# Nanobody design review: bacterial Cas2

The target was Cas2, a bacterial CRISPR-associated protein that works with Cas1 to acquire new spacers.

Target sequence: MASSKIVSYDLCAPGKDYKDLIDFIKSYSVWARVTESTWIIGTDETCVSLRDKLKQYTDSNDRLFVAALTEEAAWYNVKCDTDYLRNNL

The binder was a 119-residue nanobody, numbered here sequentially along its chain rather than by an antibody scheme.

Starting sequence: QVQLVESGGGLVQAGGSLRLSCAASGSDSNFDFQGWYRQAPGKQRELVAAIVDGTSLLYADSVKGRFTISRDNAKNTVYLQMNSLKPGDTAVYYCNLKKEIGYAPLPYWGQGTQVTVSS

Here is the predicted structure of the unmutated complex.
Amino acid sequence: MASSKIVSYDLCAPGKDYKDLIDFIKSYSVWARVTESTWIIGTDETCVSLRDKLKQYTDSNDRLFVAALTEEAAWYNVKCDTDYLRNNL
Amino acid sequence: QVQLVESGGGLVQAGGSLRLSCAASGSDSNFDFQGWYRQAPGKQRELVAAIVDGTSLLYADSVKGRFTISRDNAKNTVYLQMNSLKPGDTAVYYCNLKKEIGYAPLPYWGQGTQVTVSS
Repeated sequence: MASSKIVSYDLCAPGKDYKDLIDFIKSYSVWARVTESTWIIGTDETCVSLRDKLKQYTDSNDRLFVAALTEEAAWYNVKCDTDYLRNNL
Repeated sequence: QVQLVESGGGLVQAGGSLRLSCAASGSDSNFDFQGWYRQAPGKQRELVAAIVDGTSLLYADSVKGRFTISRDNAKNTVYLQMNSLKPGDTAVYYCNLKKEIGYAPLPYWGQGTQVTVSS
């Protein structure tokens, strides 16, 4: 059973198009964009494995955080559909 | 409701080729993700190839150089050309089309088509 991971990043390279990073995230069957820089991804991968794949689309000044979720969450004024978010924590 | 019709699977000898097709029924052809996944017995479903936002192509490392994903917008159809097939490519192949709604995916899945590669 896939579990959900939260991904947060700071993308610091001026002028760099991070489209490849976004496209890679969207290749997962389950994802939600919670804020401009925070996503939920459904995957069986470990946090380390997911982090390593995401890292390939970043440079040395970027920040990346990945953690597993345990269903309990709260939000306010998020970008994504909240029913979808609730169903995929 | 969008329905997907997959075709082109079957039995083929190693080194052979197949072309999978996935036609979307209905009037809506505006998909933000068009791709193929596969699942071998006892393994998890894995991405094979995808077109993201109609421009970016993604391929699994195991199929790069052998498989090509493409689309025909007029026919609302996505193709997977599979060349130089290996026994390890044996799996059920699933078409997946997604719309992005509310910053999240709304997926449509095909029923799957069997590809069997004999040695």

The site on Cas2 ran from a helical face (K19, D20, D23, F24, K26, S27), through Y28 and S29, into a strand (W31, A32, R33), and included K79, C80, D81 and Y84. The nanobody's CDR1 and CDR2 lay against the helix, while CDR3 followed the strand and reached the region around D81.

None of these nanobodies was made or assayed; all structures and binding effects are predictions. Each step mutated the incumbent, the best design up to that point, and was compared with it.

## 1. Y103->N

Y103->N, in CDR3, was predicted to leave binding about unchanged, and the starting design remained the incumbent. The tyrosine had paired backbone to backbone with the target's R33, packed against R33, K79 and C80, and hydrogen-bonded to K79. Asparagine kept the pairing and packing and bonded to the backbone of K79. The aromatic ring therefore seemed dispensable.

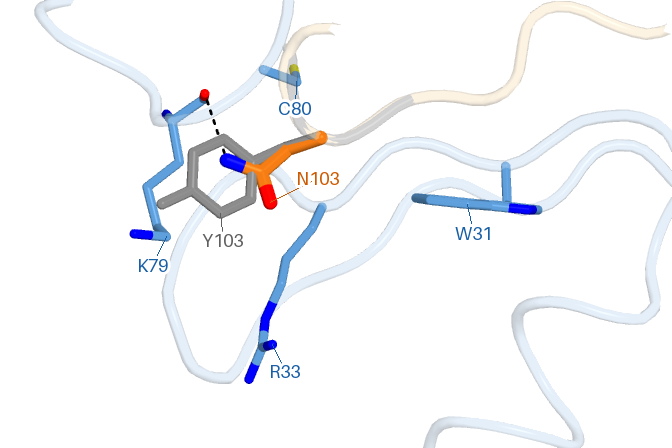
Y103->N beside target residues W31, R33, K79 and C80, with the old side chain in gray, the new one in orange and the target's residues in blue. Throughout, dashed lines are the polar contacts of just the one model drawn; a bond that most other predictions lack is treated as absent in the text.

## 2. D53->S

D53->S was predicted to improve binding and gave a new incumbent. This CDR2 aspartate had sat close to the target's D23, placing negative charge against negative charge. Serine hydrogen-bonded to D23 instead. Trading repulsion for a neutral donor probably explained the gain, which came even though the binder's F33 lost its packing on the target's K26.

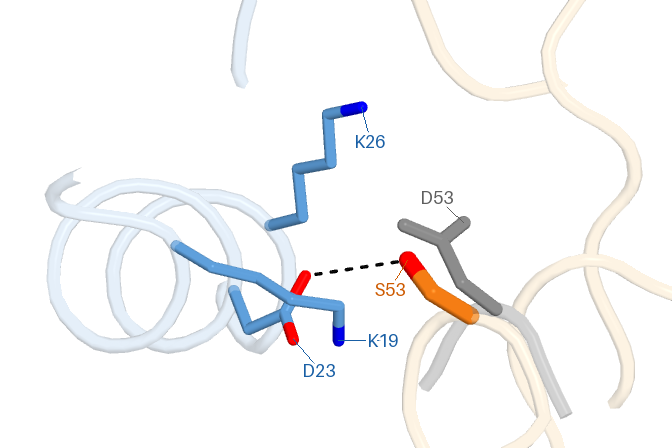
D53->S with the target's K19, D23 and K26.

## 3. G102->M

G102->M was computed to be favorable and was carried forward. The CDR3 glycine had met the target's D81 only through a backbone hydrogen bond. Methionine preserved that bond and laid a side chain against D81. The added packing plausibly outweighed the loss of a hydrogen bond from the binder's framework Y37 to the backbone of the target's S27.

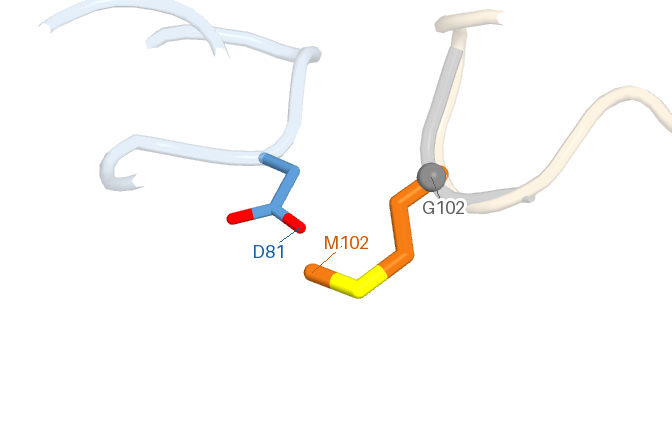
G102->M next to the target's D81.

## 4. Y103->N

Tried again on the updated incumbent, Y103->N was level by the score and was not adopted. Asparagine once more held the backbone pairing with the target's R33 and the packing on R33, K79 and C80, and bonded to the K79 backbone. Having methionine next door had not made the tyrosine any more necessary.

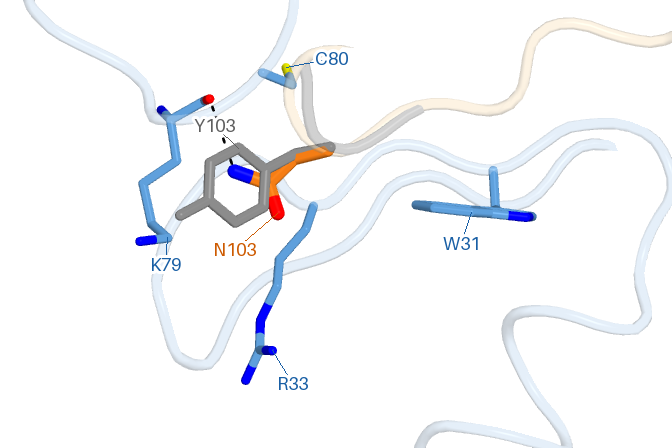
Y103->N among target residues W31, R33, K79 and C80.

## 5. F33->I

F33->I, in CDR1, was computed to be neutral, so phenylalanine stayed. Packing at this position moved from the target's S27 to K26. Elsewhere, the binder's Y37 regained its bond to the S27 backbone, S56 bonded to K19 and L58 packed on F24, while K98 lost its bond to the backbone of the target's Y28. These gains and losses may have roughly cancelled.

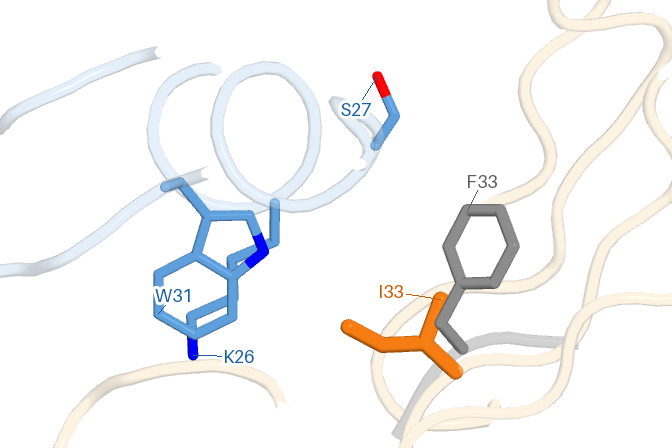
F33->I near the target's K26, S27 and W31.

## 6. S56->M + A104->V

The pair S56->M + A104->V was superior by the score, and both mutations entered the incumbent. In CDR2, serine had packed on and hydrogen-bonded to the target's D23. Methionine gave up the bond but stretched across D20, D23, F24 and Y57, whose aromatic rings suit a flexible nonpolar chain. In CDR3, alanine had by then been resting only on the target's Y84, whereas valine also reached A32 and D81. Fuller packing was the likely benefit, but neither mutation was tried alone, so the credit could not be divided.

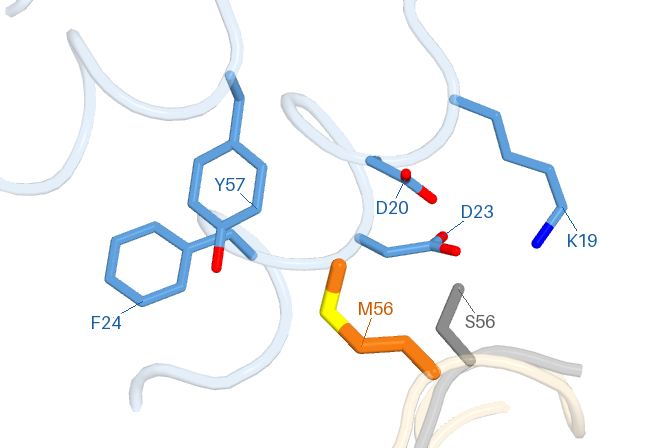
S56->M against target residues K19, D20, D23, F24 and Y57.

## 7. M56->L

M56->L made no appreciable difference to predicted binding, and methionine was retained. The shorter, branched leucine still covered the target's D23 and F24 but no longer reached D20 or Y57, and the binder's L58 came to rest on F24. Nonpolar cover around D23 and F24 may have mattered more than methionine's full reach.

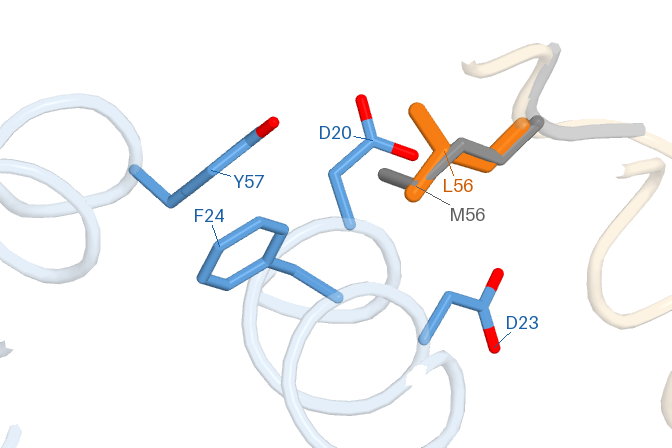
M56->L with the target's D20, D23, F24 and Y57.

## 8. V52->Y + Y103->M

Together, V52->Y + Y103->M were predicted to impair binding severely, and both were discarded. The CDR2 valine had packed on the target's D23 and S27; tyrosine lay on D23 and K26 instead. Methionine at 103 kept the backbone pairing and packing but lacked the hydrogen bond to K79. The binder also lost the packing of F33 on S27 and the bonds from Y37 to S29 and from S53 to D23.

Those wider losses lay along the target helix and the loop after it, suggesting that a bulky ring at 52 had disturbed the fit. The step did not isolate either mutation, however.

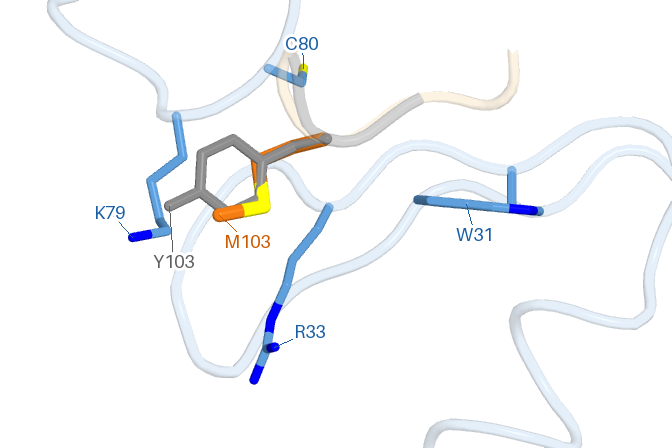
Y103->M beside the target's W31, R33, K79 and C80.

## 9. F33->L

F33->L proved inferior by the score and was dropped. Leucine packed on the target's S27 as phenylalanine had, but the binder's V52 lost its own contact with S27. That indirect change may have been the cost. Loss of the ring alone was a poor explanation, since isoleucine had been tolerated here, albeit on an earlier incumbent.

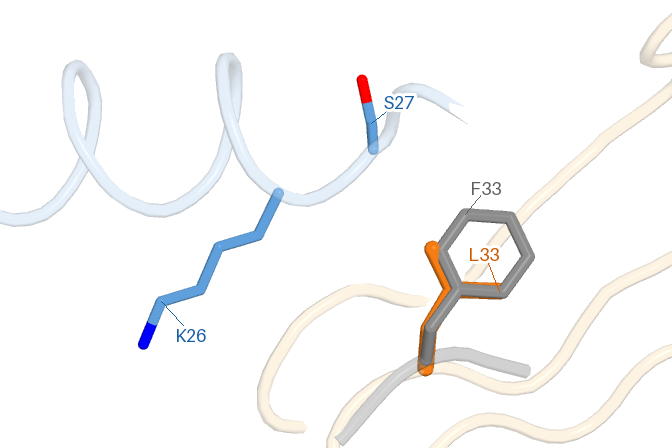
F33->L near target residues K26 and S27.

## 10. K98->R

The conservative CDR3 mutation K98->R was predicted to improve binding and joined the incumbent. Lysine had hydrogen-bonded to the backbone of the target's Y28. Arginine bonded to the backbones of both K26 and Y28 and packed on S29, although the binder's Y37 lost its bond to S29. A guanidinium group can donate hydrogen bonds in several directions, which probably suited the backbone carbonyls at the end of the helix.

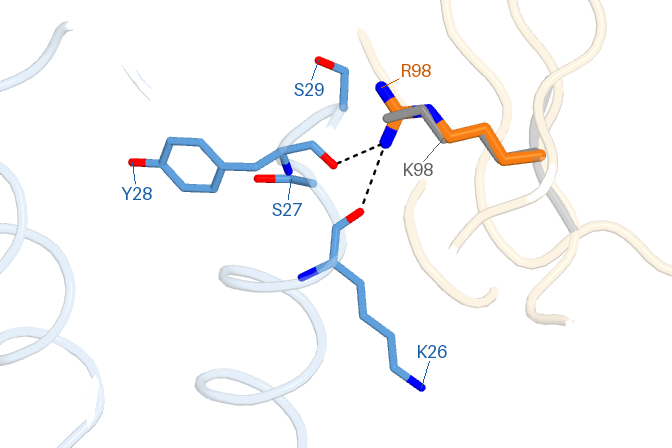
K98->R with the target's K26, S27, Y28 and S29.

## 11. L58->I

With L58->I, the score showed no real change, and the incumbent stood. Leucine and isoleucine alike only grazed the target's S27. This CDR2 position lay at the margin of the interface, where moving a side-chain branch presumably had little to act on.

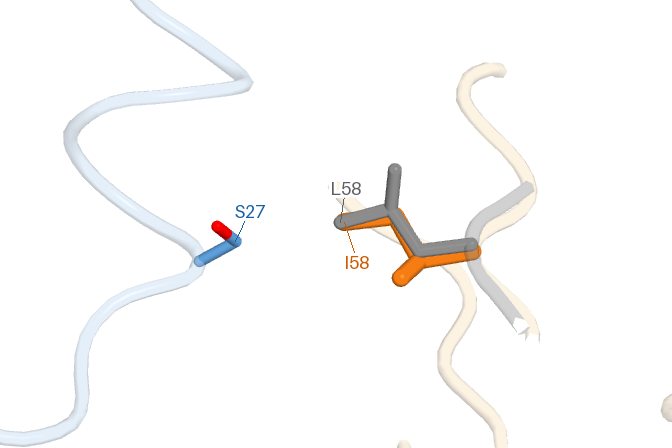
L58->I near the target's S27.

## 12. P105->F

P105->F was computed to be strongly unfavorable and was rejected. The CDR3 proline had packed on the target's W31 and Y84. Phenylalanine kept those contacts, extended to S29 and V30, and formed a backbone hydrogen bond with W31, while the binder's R98 gained a bond to the S27 backbone. The richer contacts did not explain the outcome. Proline restricts the backbone and may have held the loop in a shape that fitted the site.

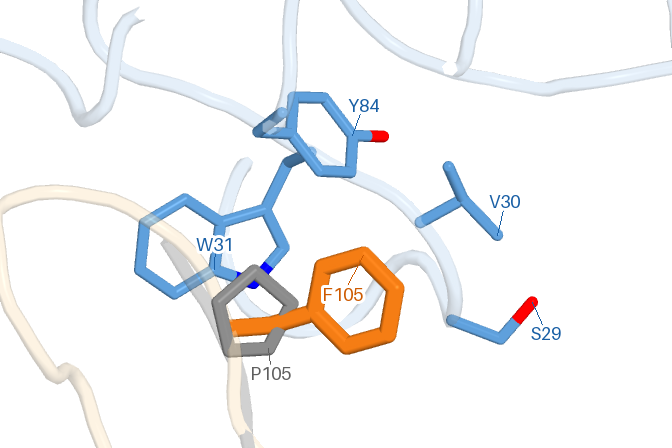
P105->F against target residues S29, V30, W31 and Y84.

## 13. V52->S

By the score, V52->S was inferior, so valine remained. Serine still packed on the target's D23 and added a hydrogen bond to it, but lost valine's contact with S27. The binder's R98 again bonded to the S27 backbone. A hydroxyl near D23 had helped at position 53, but here it apparently could not replace nonpolar packing across the helix.

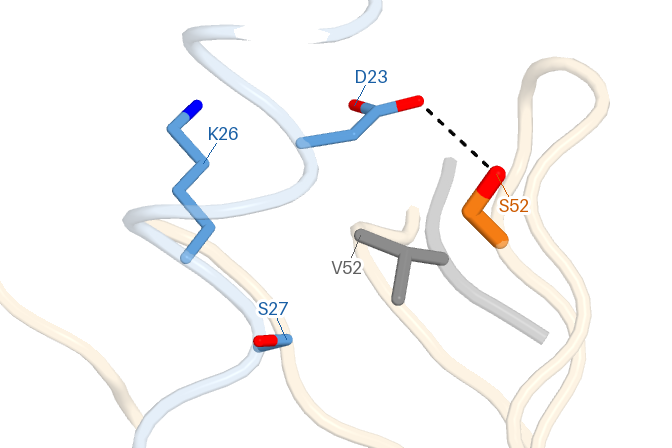
V52->S with the target's D23, K26 and S27.

## 14. Y103->F

Y103->F was predicted neither to improve nor to impair binding noticeably, and tyrosine was kept. Removing the hydroxyl cost the hydrogen bond to the target's K79 but spared the backbone pairing with R33 and the packing on R33, K79 and C80. Taken with the asparagine results, this suggested that those shared contacts mattered more than the identity of the side chain.

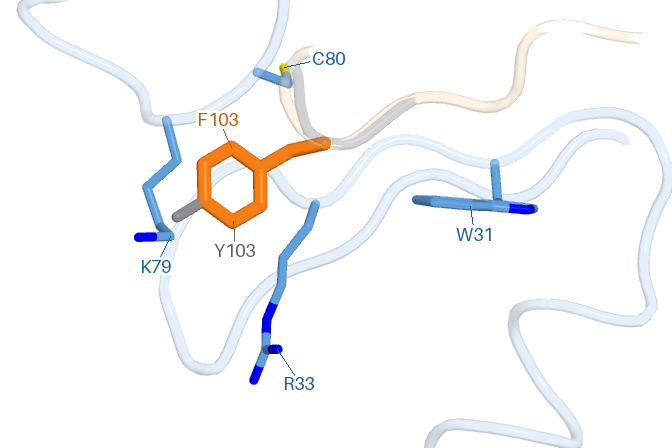
Y103->F beside target residues W31, R33, K79 and C80.

## 15. V104->F

V104->F was far inferior by the score and went no further. Valine had fitted among the target's A32, D81 and Y84. Phenylalanine still touched D81 and Y84 but lost A32, on the strand. The space probably accepted a compact side chain but was too tight for an aromatic ring.

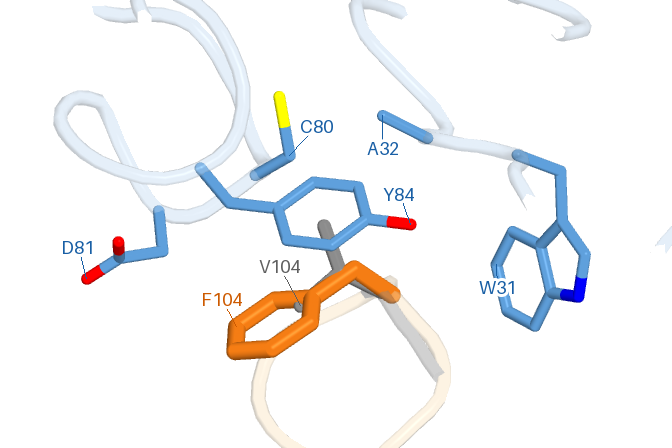
V104->F among the target's W31, A32, C80, D81 and Y84.

## 16. V52->T

V52->T was predicted to impair binding, leaving the incumbent in place. Threonine resembles valine in shape, yet it packed only on the target's D23 and lost S27. The binder's T55 lost its bond to K19 and M56 its packing on D23, while new bonds formed from the G54 backbone to D23 and from R98 to the S27 backbone. Every replacement tried at 52 had given up S27, pointing to a need for both valine's size and its nonpolar character.

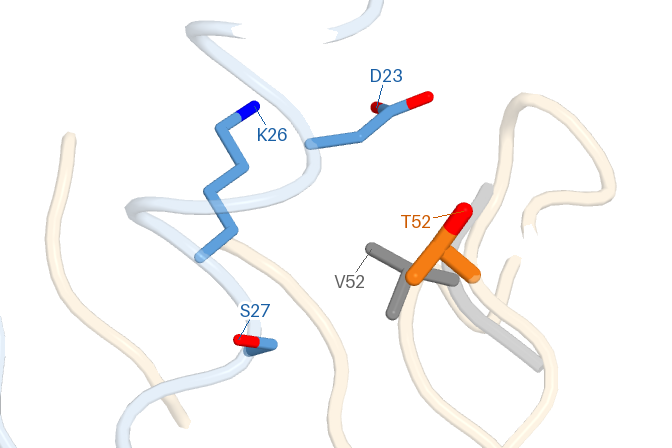
V52->T near the target's D23, K26 and S27.

## 17. M102->K + P105->M

The combination M102->K + P105->M was computed to be highly unfavorable, and neither mutation was kept. Lysine retained the backbone bond to the target's D81 but lost the packing, and formed no salt bridge despite its opposite charge. Methionine at 105 packed on S29, V30 and W31 and paired with the W31 backbone, but left Y84.

Elsewhere, the binder's D32 gained a salt bridge with the target's K26, R98 shifted a bond from the K26 backbone to that of S27, and Y103 lost its bond to K79. The result echoed the earlier removal of proline, though either mutation could have contributed.

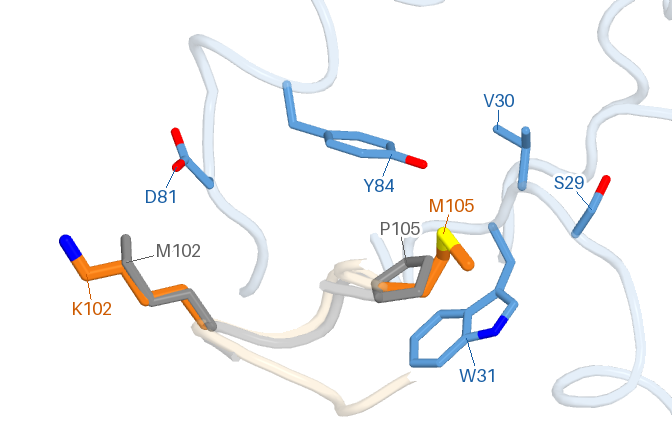
M102->K + P105->M with target residues S29, V30, W31, D81 and Y84.

## The final design

The best design overall was the incumbent from step 10, carrying D53->S + S56->M + K98->R + G102->M + A104->V. It was far superior to the starting design by the score, and its interface was predicted with confidence.

Final sequence: QVQLVESGGGLVQAGGSLRLSCAASGSDSNFDFQGWYRQAPGKQRELVAAIVSGTMLLYADSVKGRFTISRDNAKNTVYLQMNSLKPGDTAVYYCNLRKEIMYVPLPYWGQGTQVTVSS

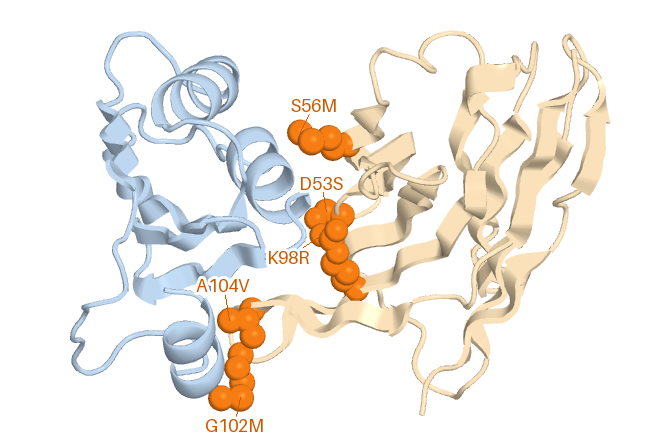
The whole final complex, with Cas2 in pale blue, the nanobody in pale orange and the side chains that differ from the start as orange spheres.

## What this site favored

Along the Cas2 helix, the predictions favored valine at binder position 52, spanning D23 and S27, and a small neutral hydrogen-bond donor at 53, facing D23. Methionine or leucine served at 56, over D23 and F24. Phenylalanine was worth keeping at 33, where isoleucine was neutral and leucine unfavorable. Arginine was preferred at 98, against the target's K26 and Y28 backbone. The binder's T55 bonded to K19, and its E100 formed a salt bridge with K26 and packed on W31, but neither was varied.

Along the strand and around D81, the predictions favored backbone pairing from binder positions 102 and 103, supported by methionine at 102, compact valine at 104 and proline at 105. Position 103 accepted tyrosine, phenylalanine or asparagine.

They argued against an acidic residue beside the target's D23, a polar or possibly a bulky replacement at binder position 52, an aromatic ring at 104 and replacement of P105, even when the substitute made more contacts.